# Designing a minibinder for 5-formyltetrahydrofolate cyclo-ligase

Picture a tyrosine on a protein surface, with a leucine close by and acidic loops on either side. That is our site on 5-formyltetrahydrofolate cyclo-ligase from Porphyromonas, and we approach it with a 63-residue minibinder.

Here is the target: MKIAERAFELLRVEEATNVALFLSMPDEVETSYLIQMLGKQGRHTLLVPRVEDEQTIRFYKLQNPQDYQLSGYGILEPKDDVSKALVPEVMIVPGVAFDACGGRVGRGKGYYDRYFELHHDVIRKKIAIGYQLQVMEEPLPMEPFDERMDALVTEEKTYWF

And here is the starting binder: RRRRLSEEQFFRLFKRLYREVFGEEALEEFLELHKDDDFEFYRHAFPDVFVEFFFRRYFPDAW

Computed backbone of the complex, before any changes:
Amino acid sequence: MKIAERAFELLRVEEATNVALFLSMPDEVETSYLIQMLGKQGRHTLLVPRVEDEQTIRFYKLQNPQDYQLSGYGILEPKDDVSKALVPEVMIVPGVAFDACGGRVGRGKGYYDRYFELHHDVIRKKIAIGYQLQVMEEPLPMEPFDERMDALVTEEKTYWF
Amino acid sequence: RRRRLSEEQFFRLFKRLYREVFGEEALEEFLELHKDDDFEFYRHAFPDVFVEFFFRRYFPDAW
């Protein structure tokens, strides 16, 4: 709840058209409240990810929950692919661990990292969400070319990078 | 390109999560029981602890 409220405050004034989130898995920060708040606001086109193969995600307009199915990768995705993939301008991003310098480590598949690199020219803002205990005091292992987050929201505070 | 936590950061996060979910005493017992196990053992154990941490945050009254 607090994470959703903090993240909403960052997004409510955002001028972006396409905003990406994710449909949280049991091992991710709950996003349903944030999705609900943004939907009520109605200022953005909300996008959610679909795993296309072992290395690739793409983002599609959020649809009614009845129109989703569980993929072979354990991700909720649209039952019918009647829409075209869109590239978000602002992204809400999950992670396993974070640092105080904009570093993020995911589950090791690299979906988001590859997506950031591919769409560098379009993505304007990456906002990670997580719990405070996931924040490491020391910098995460990062290469110079790794994309860093622009903000991190936890239940305790908002980091700006 | 697959970035991962350093082993040191991994263990720190693992212990934080385990302590949060099961408590300090349980963590100490777990570490003693598995003191001779390698990093790969802990890496395979991590997902269950991680899922349990998030489960408790979503369903705090289920305990």
């Amino acid at each position: 709840m607090k994470i959703a409220e903090r993240a909403f405050e960052l997004l409510r004034v955002e001028e972006a058209t396409n905003v990406a989130l994710f449909l949280s898995m049991p091992d991710e920060v709950e996003t349903s409240y944030l999705i609900q708040m943004l939907g009520k606001q109605g200022r953005h086109t909300l996008l959610v990810p679909r795993v296309e193969d072992e290395q690739t995600i793409r983002f599609y307009k959020l649809q009614n929950p009845q129109d989703y199915q569980l993929s072979g990768y354990g991700i909720l995705e649209p039952k019918d692919d009647v829409s075209k993939a869109l590239v978000p301008e602002v992204m809400i991003v999950p992670g396993v661990a974070f640092d105080a310098c904009g570093g993020r480590v995911g589950r090791g598949k690299g979906y988001y990292d590859r997506y950031f690199e591919l769409h560098h020219d379009v993505i304007r803002k990456k906002i990670a969400i997580g719990y405070q205990l996931q924040v490491m005091e020391e910098p995460l292992p990062m290469e110079p070319f790794d994309e860093r987050m622009d903000a991190l929201v936890t239940e305790e505070k908002t980091y700006w990078f | 390109r697959r970035r991962r936590l350093s082993e040191e950061q991994f263990f720190r996060l693992f212990k934080r999560l385990y302590r949060e979910v099961f408590g300090e005493e349980a963590l100490e017992e777990f570490l003693e029981l598995h003191k001779d196990d390698d990093f790969e053992f802990y890496r395979h154990a991590f997902p269950d602890v991680f899922v349990e941490f998030f489960f408790r945050r979503y369903f705090p009254d289920a305990w």

Nothing here is measured in a lab: structures and outcomes alike come from computation. In each round a script makes substitutions in the current lead, our best design so far, and we compare the two.

## Round 1: F53Y

Relative to the current lead, F53Y makes the predicted interaction weaker. The binder's F53, on helix 3, packs against the target's tyrosine and leucine, Y131 and L133. With tyrosine in its place, the model cannot position the binder reliably. Only a hydroxyl is added, so we might infer that this greasy spot has little room for a polar group. We keep the starting design.

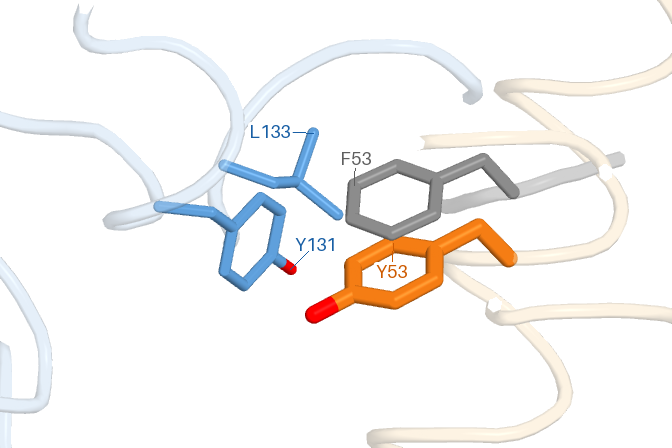
F53Y beside target Y131 and L133, with the old side chain gray, the new one orange and the target's residues blue. Dashes in these pictures mark polar contacts in a single prediction; the text follows the consensus of the predictions, so the two can differ.

## Round 2: F46I

Of the two, the current lead and the F46I variant, the better predicted binder is the lead, by far. F46, also on helix 3, rests on target V96, while the variant has no dependable docking arrangement. Isoleucine is still hydrophobic, but it is shorter and branches near the backbone, so shape may matter here.

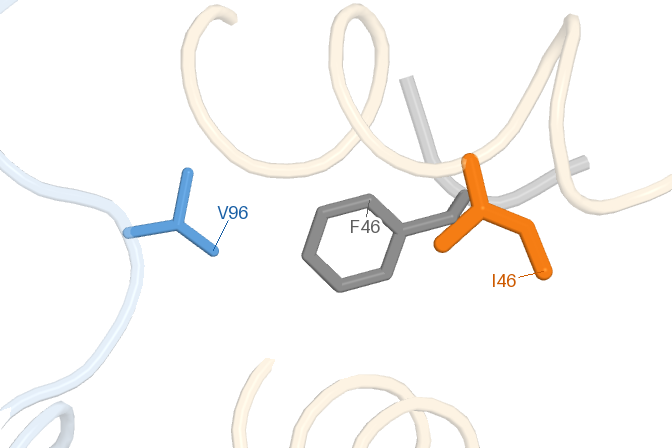
F46I beside target V96.

## Round 3: R12E and F53S

Together, R12E and F53S probably impair binding severely. R12, on helix 1, forms a salt bridge with target E138, and glutamate would put like charges together. Serine at 53 removes the ring lying against Y131 and L133. Either could be costly, and with the variant's placement uncertain, we cannot separate them.

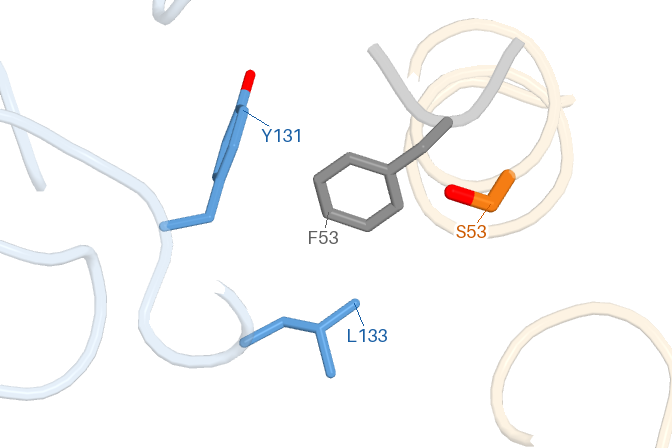
F53S beside target Y131 and L133.

## Round 4: Y58A

Against the target, the Y58A variant performs better than the current lead in the prediction. Y58, on helix 3, hydrogen-bonds to the backbone of target E28, V29 and E30 and packs on the latter two. Alanine gives that up and merely brushes Y131. Elsewhere, binder R57 gains a salt bridge with target E155, while R12 loses its bridge to E138.

Why would a smaller residue help? Perhaps the bulky ring keeps the helix from settling, though the contacts alone do not establish that. We carry Y58A forward.

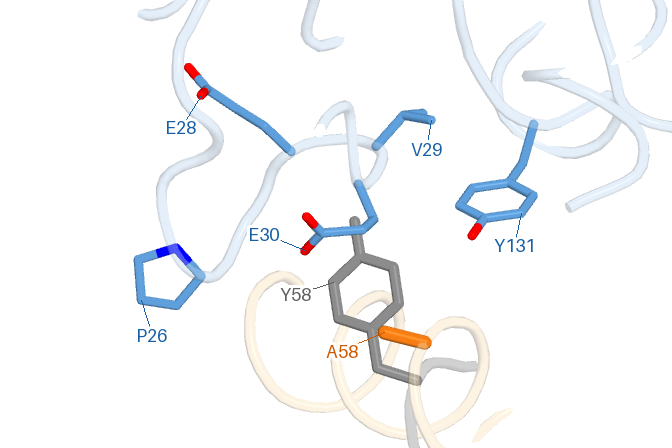
Y58A with target E28, V29, E30 and Y131.

## Round 5: F53E

F53E makes the modelled interaction much weaker than the current lead's. A carboxylate replaces the ring against target Y131 and L133, and no clear binding arrangement emerges. Think back to the tyrosine: a hydroxyl hurts, and a full charge hurts more. Both suggest that this patch prefers a nonpolar partner.

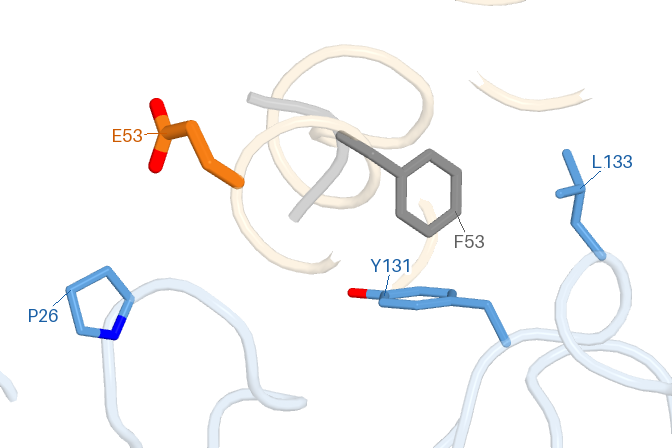
F53E laid onto the earlier design's pose, near target Y131 and L133.

## Round 6: R16F and F53M

Between the current lead and the variant with R16F and F53M, the prediction strongly favors the lead. R16, on helix 1, hydrogen-bonds to the backbone of target L133 and V135, packs on L133 and pairs with E137. Phenylalanine cannot do that polar work, and methionine at 53 trades a flat ring for a flexible chain. The variant finds no convincing fit, and either change could be responsible.

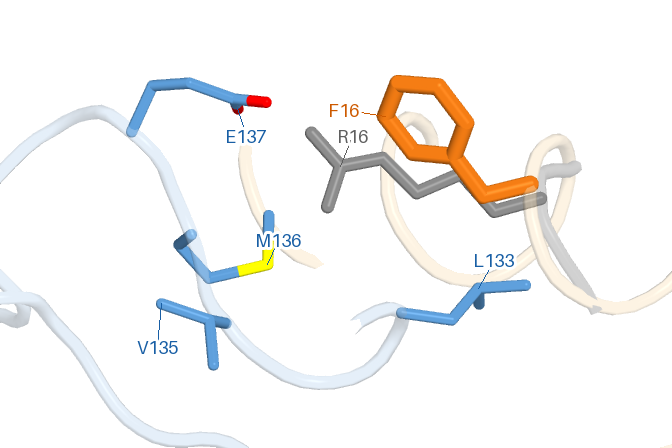
R16F laid onto the earlier design's pose, near target L133, V135 and E137.

## Round 7: R4K

R4K probably makes no real difference to binding. In the binder's N-terminal loop, arginine and lysine both just graze target V105 and P141, so a swap that preserves the charge has little to disturb. The R57 bridge to target E155 disappears without evident cost. We stay with the current lead.

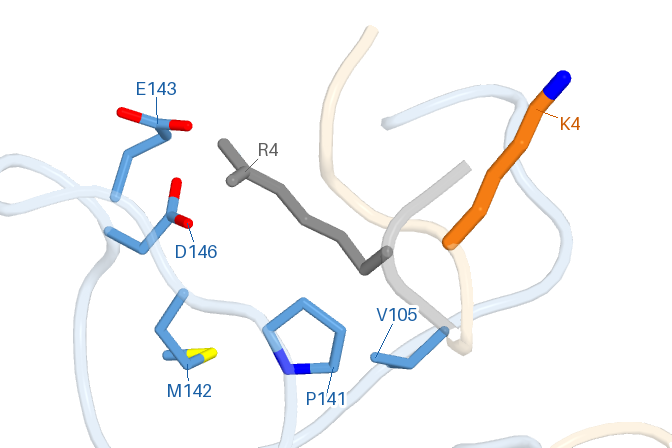
R4K near target V105 and P141.

## Round 8: F46L and R57W

With F46L and R57W, the variant performs far worse in the model than the current lead. Leucine removes the ring on target V96. Tryptophan replaces a helix 3 arginine that lies against Y131 and pairs with E155. The resulting complex is too uncertain to read. The result echoes F46I, but the bulky tryptophan could also account for it.

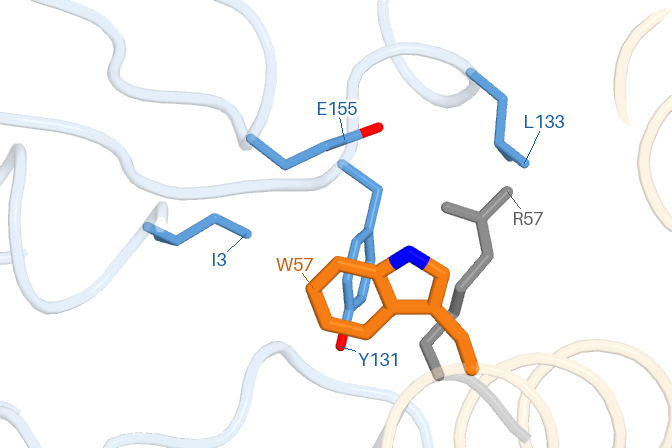
R57W near target Y131, L133 and E155.

## Round 9: R2Q and L13I

Compared with the current lead, R2Q and L13I together greatly weaken the predicted interaction. R2, in the N-terminal loop, packs on target G108 and hydrogen-bonds to its backbone. L13, on helix 1, lightly touches a mostly nonpolar patch including V96, L133 and M136. Losing a charge or changing the leucine's shape could matter, but the variant has no trustworthy placement, and these modest contacts do not explain so large a drop.

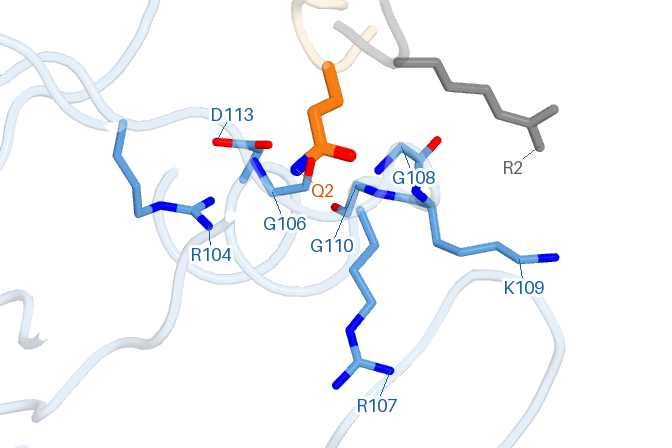
R2Q laid onto the earlier design's pose, near target R107, G108 and K109.

## Round 10: R4L and R16F

Set the variant with R4L and R16F beside the current lead, and the lead is the expected better binder by a wide margin. The model cannot settle on a complex. R4 only skims target V105 and P141, whereas R16 has its backbone hydrogen bonds and its bridge to E137. Suspicion again falls on R16F, although we have not seen it alone.

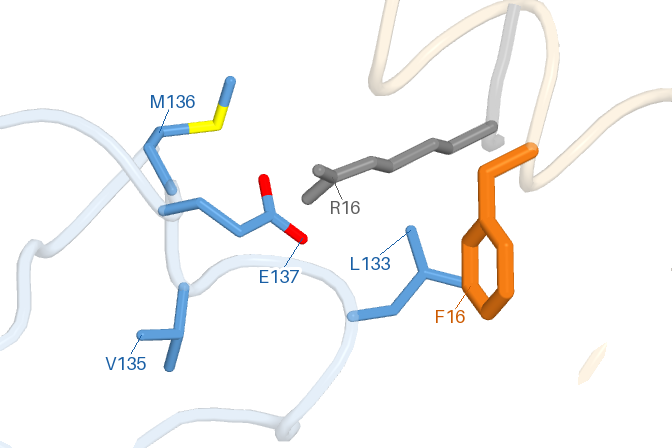
R16F laid onto the earlier design's pose, with target L133, V135, M136 and E137.

## Round 11: L17M

L17M probably impairs binding. In the current lead, L17 on helix 1 has no consistent contact with the target, while methionine packs against L133. So we gain a contact and still lose ground, which the contacts do not explain. Leucine may serve the binder's own fold better.

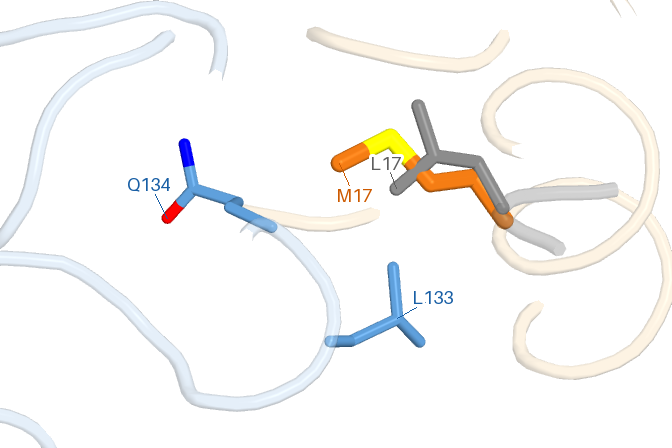
L17M beside target L133 and Q134.

## Round 12: R4Y and F50L

The variant with R4Y and F50L outperforms the current lead in the prediction. Where R4 grazes target V105 and P141, tyrosine packs on R107, plausibly a better neighbor for an aromatic ring than for another positive charge. On helix 3, F50 packs on target D27 and V96, while leucine touches them and P26 only lightly.

Elsewhere on that helix, R43 gains a hydrogen bond to the backbone of target R107, and V51 now packs on P26. We cannot divide the credit, and both substitutions go forward.

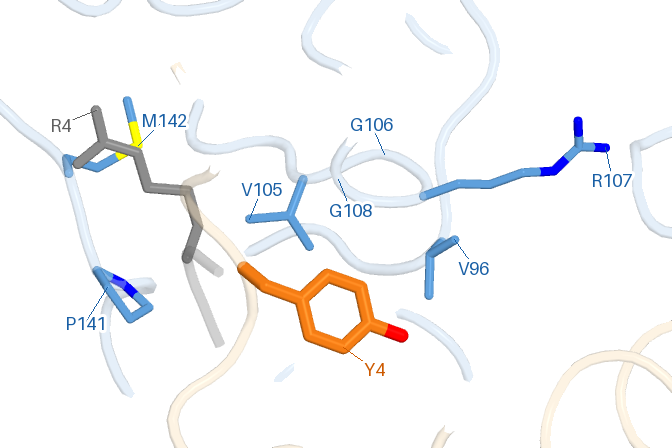
R4Y with target V105, R107 and P141.

## Round 13: L5Y and F54Y

L5Y with F54Y leaves the computed interaction much weaker than the current lead's. L5, in the N-terminal loop, sits on target A97 and V105. F54, on helix 3, spans D27, E28, V29, Y131 and Q134. Both replacements add bulk and a hydroxyl, which could crowd either spot, but the variant's position is too doubtful to tell us which.

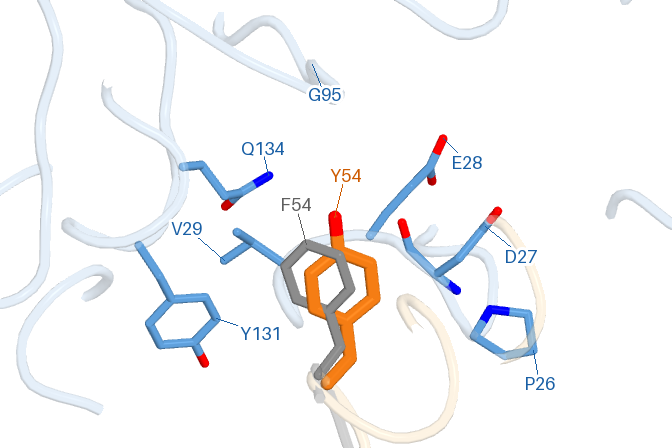
F54Y laid onto the earlier design's pose, among target D27, E28, V29, Y131 and Q134.

## Round 14: R3L and A58K

Of the current lead and the variant with R3L and A58K, the lead is predicted to bind better. R3, in the N-terminal loop, forms salt bridges with target D113 and D146, packs on M142 and hydrogen-bonds to the backbone of R104, despite their like charges. Leucine merely brushes P141.

Lysine at 58 reaches further than alanine, hydrogen-bonding to the backbone of target M25 and E28 and packing on E30. Binder R2 picks up target D146, but Y4 and R43 lose R107, and L17 loses the contact it has with L133 in this lead. The new contacts apparently fail to make up for the losses.

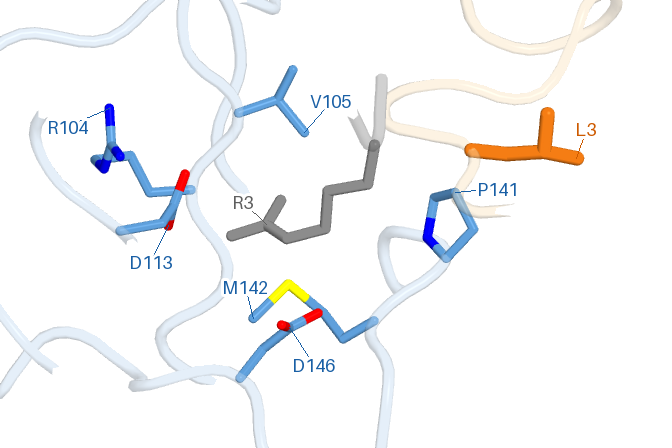
R3L with target R104, D113, P141, M142 and D146.

## Round 15: R3L and Y4I

R3L together with Y4I probably weakens binding. This time L3 packs on target D146, but it cannot form salt bridges. Isoleucine at 4 only skims V105 and P141, giving up the tyrosine's contact with R107. The R43 and L17 contacts vanish again. Both R3L variants fall behind, suggesting that these aspartates want a positive partner, though neither isolates the change.

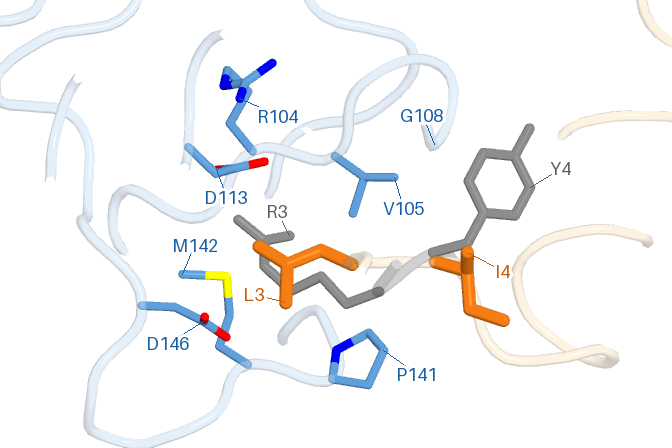
R3L and Y4I near target V105, D113, P141 and D146.

## Round 16: R2L and R12P

Carrying R2L and R12P, the variant fares far worse than the current lead in the calculation. R2 now only just reaches target G108, while R12 packs on M136 and once more pairs with E138. No reliable complex is predicted for the variant. Proline removes that charge and tends to break helices, making it the likelier cause, though R2L may contribute.

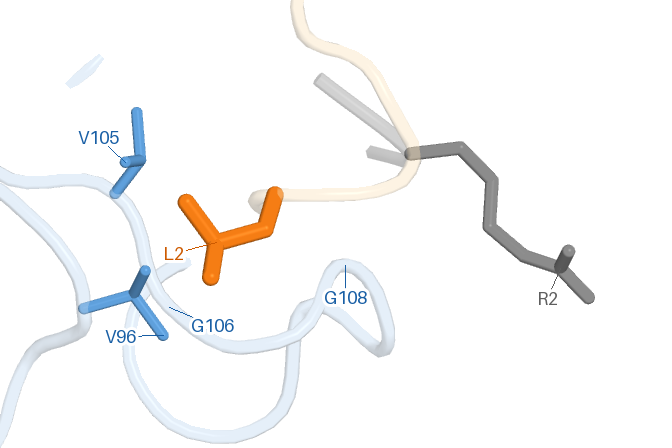
R2L laid onto the earlier design's pose, near target V105, G106 and G108.

## Round 17: L5W and F54T

Relative to the current lead, L5W and F54T make the expected interaction far weaker. Tryptophan keeps the leucine's contacts with target A97 and V105 and adds V96. Threonine packs on D27 and E28 and hydrogen-bonds to the D27 backbone, but loses the phenylalanine's reach to V29, Y131 and Q134.

Binder Y4 and R43 also let go of target R107, and Q9 comes away from M136. We might infer that the large ring displaces the loop, that the small threonine leaves a gap, or both.

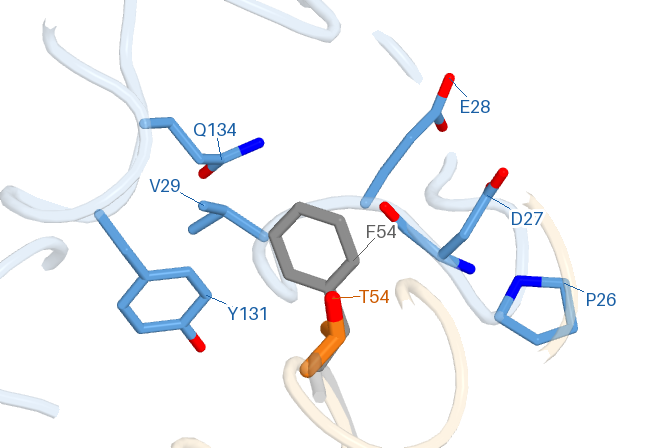
F54T with target D27, E28, V29, Y131 and Q134.

## Round 18: R2D

Between the current lead and the R2D variant, the better modelled binder is the lead. Arginine grazes target G108, and aspartate grazes G108 and K109, so direct contacts explain little. One possibility is that a negative charge sits poorly near a site rich in acidic residues.

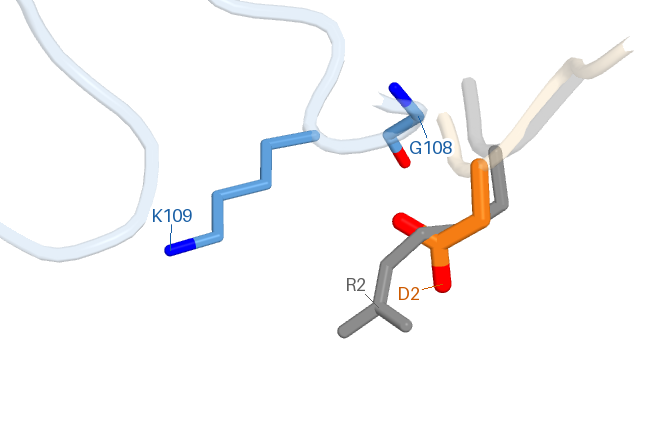
R2D near target G108 and K109.

## Round 19: P47R and V51A

P47R and V51A together probably improve binding. Both lie on helix 3, and their own contacts hardly change: arginine, like proline, just touches target D27, and alanine, like valine, packs on P26 and D27. Further along, binder A58 and F59 now pack against target E30.

Removing a proline and trimming a branched side chain may let the helix seat better, and a positive charge could suit this acidic loop, although no salt bridge appears there. We keep both without crediting either alone.

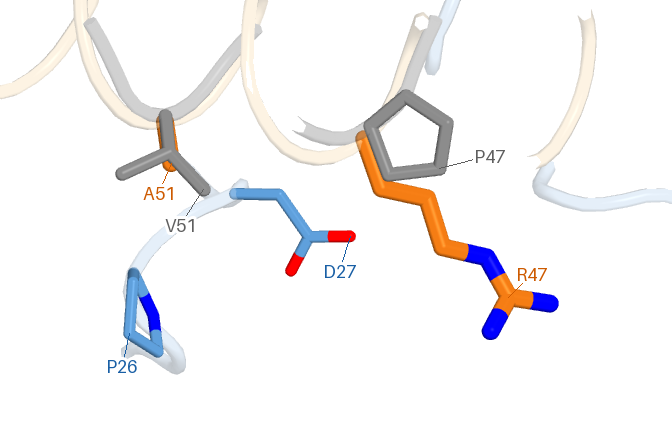
P47R and V51A beside target P26 and D27.

## What this target wants from a binder

Our best design carries R4Y, P47R, F50L, V51A and Y58A. Its modelled interface is confident, and it is predicted to bind far better than the starting design.

Here is its sequence: RRRYLSEEQFFRLFKRLYREVFGEEALEEFLELHKDDDFEFYRHAFRDVLAEFFFRRAFPDAW

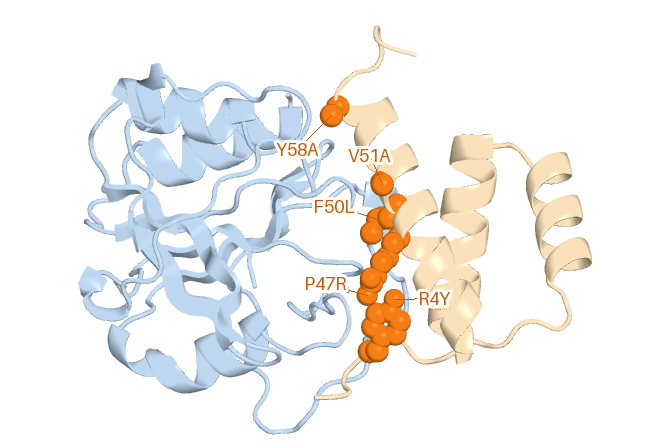
The whole final complex, with the target pale blue, the binder pale orange and the side chains that differ from the start as orange spheres.

The predictions favor a nonpolar center, with binder F46 on target V96 and binder F53 against target Y131 and L133. Single substitutions support both phenylalanines. Paired changes also argue, less directly, for F54 spanning target D27 to V29 and Y131, and for L5 on target A97 and V105.

Around that center, they favor arginines facing the target's acids: R3 with D113 and D146, R12 with E138, and R16 with E137 and the nearby backbone. That evidence also comes from pairs. The R57 bridge to E155 appears dispensable.

Toward the target's loop from P26 to E30, the favored design has smaller side chains, L50, A51 and A58, with arginine replacing proline at 47. Binder Y4 lies against target R107. Of these changes, only Y58A is tested alone.

Finally, the predictions advise against polar or charged groups at binder position 53, isoleucine at 46, aspartate at 2 and methionine at 17. They also caution against adding bulk just to gain contacts: this target appears to reward a side chain that fits over one that simply touches more.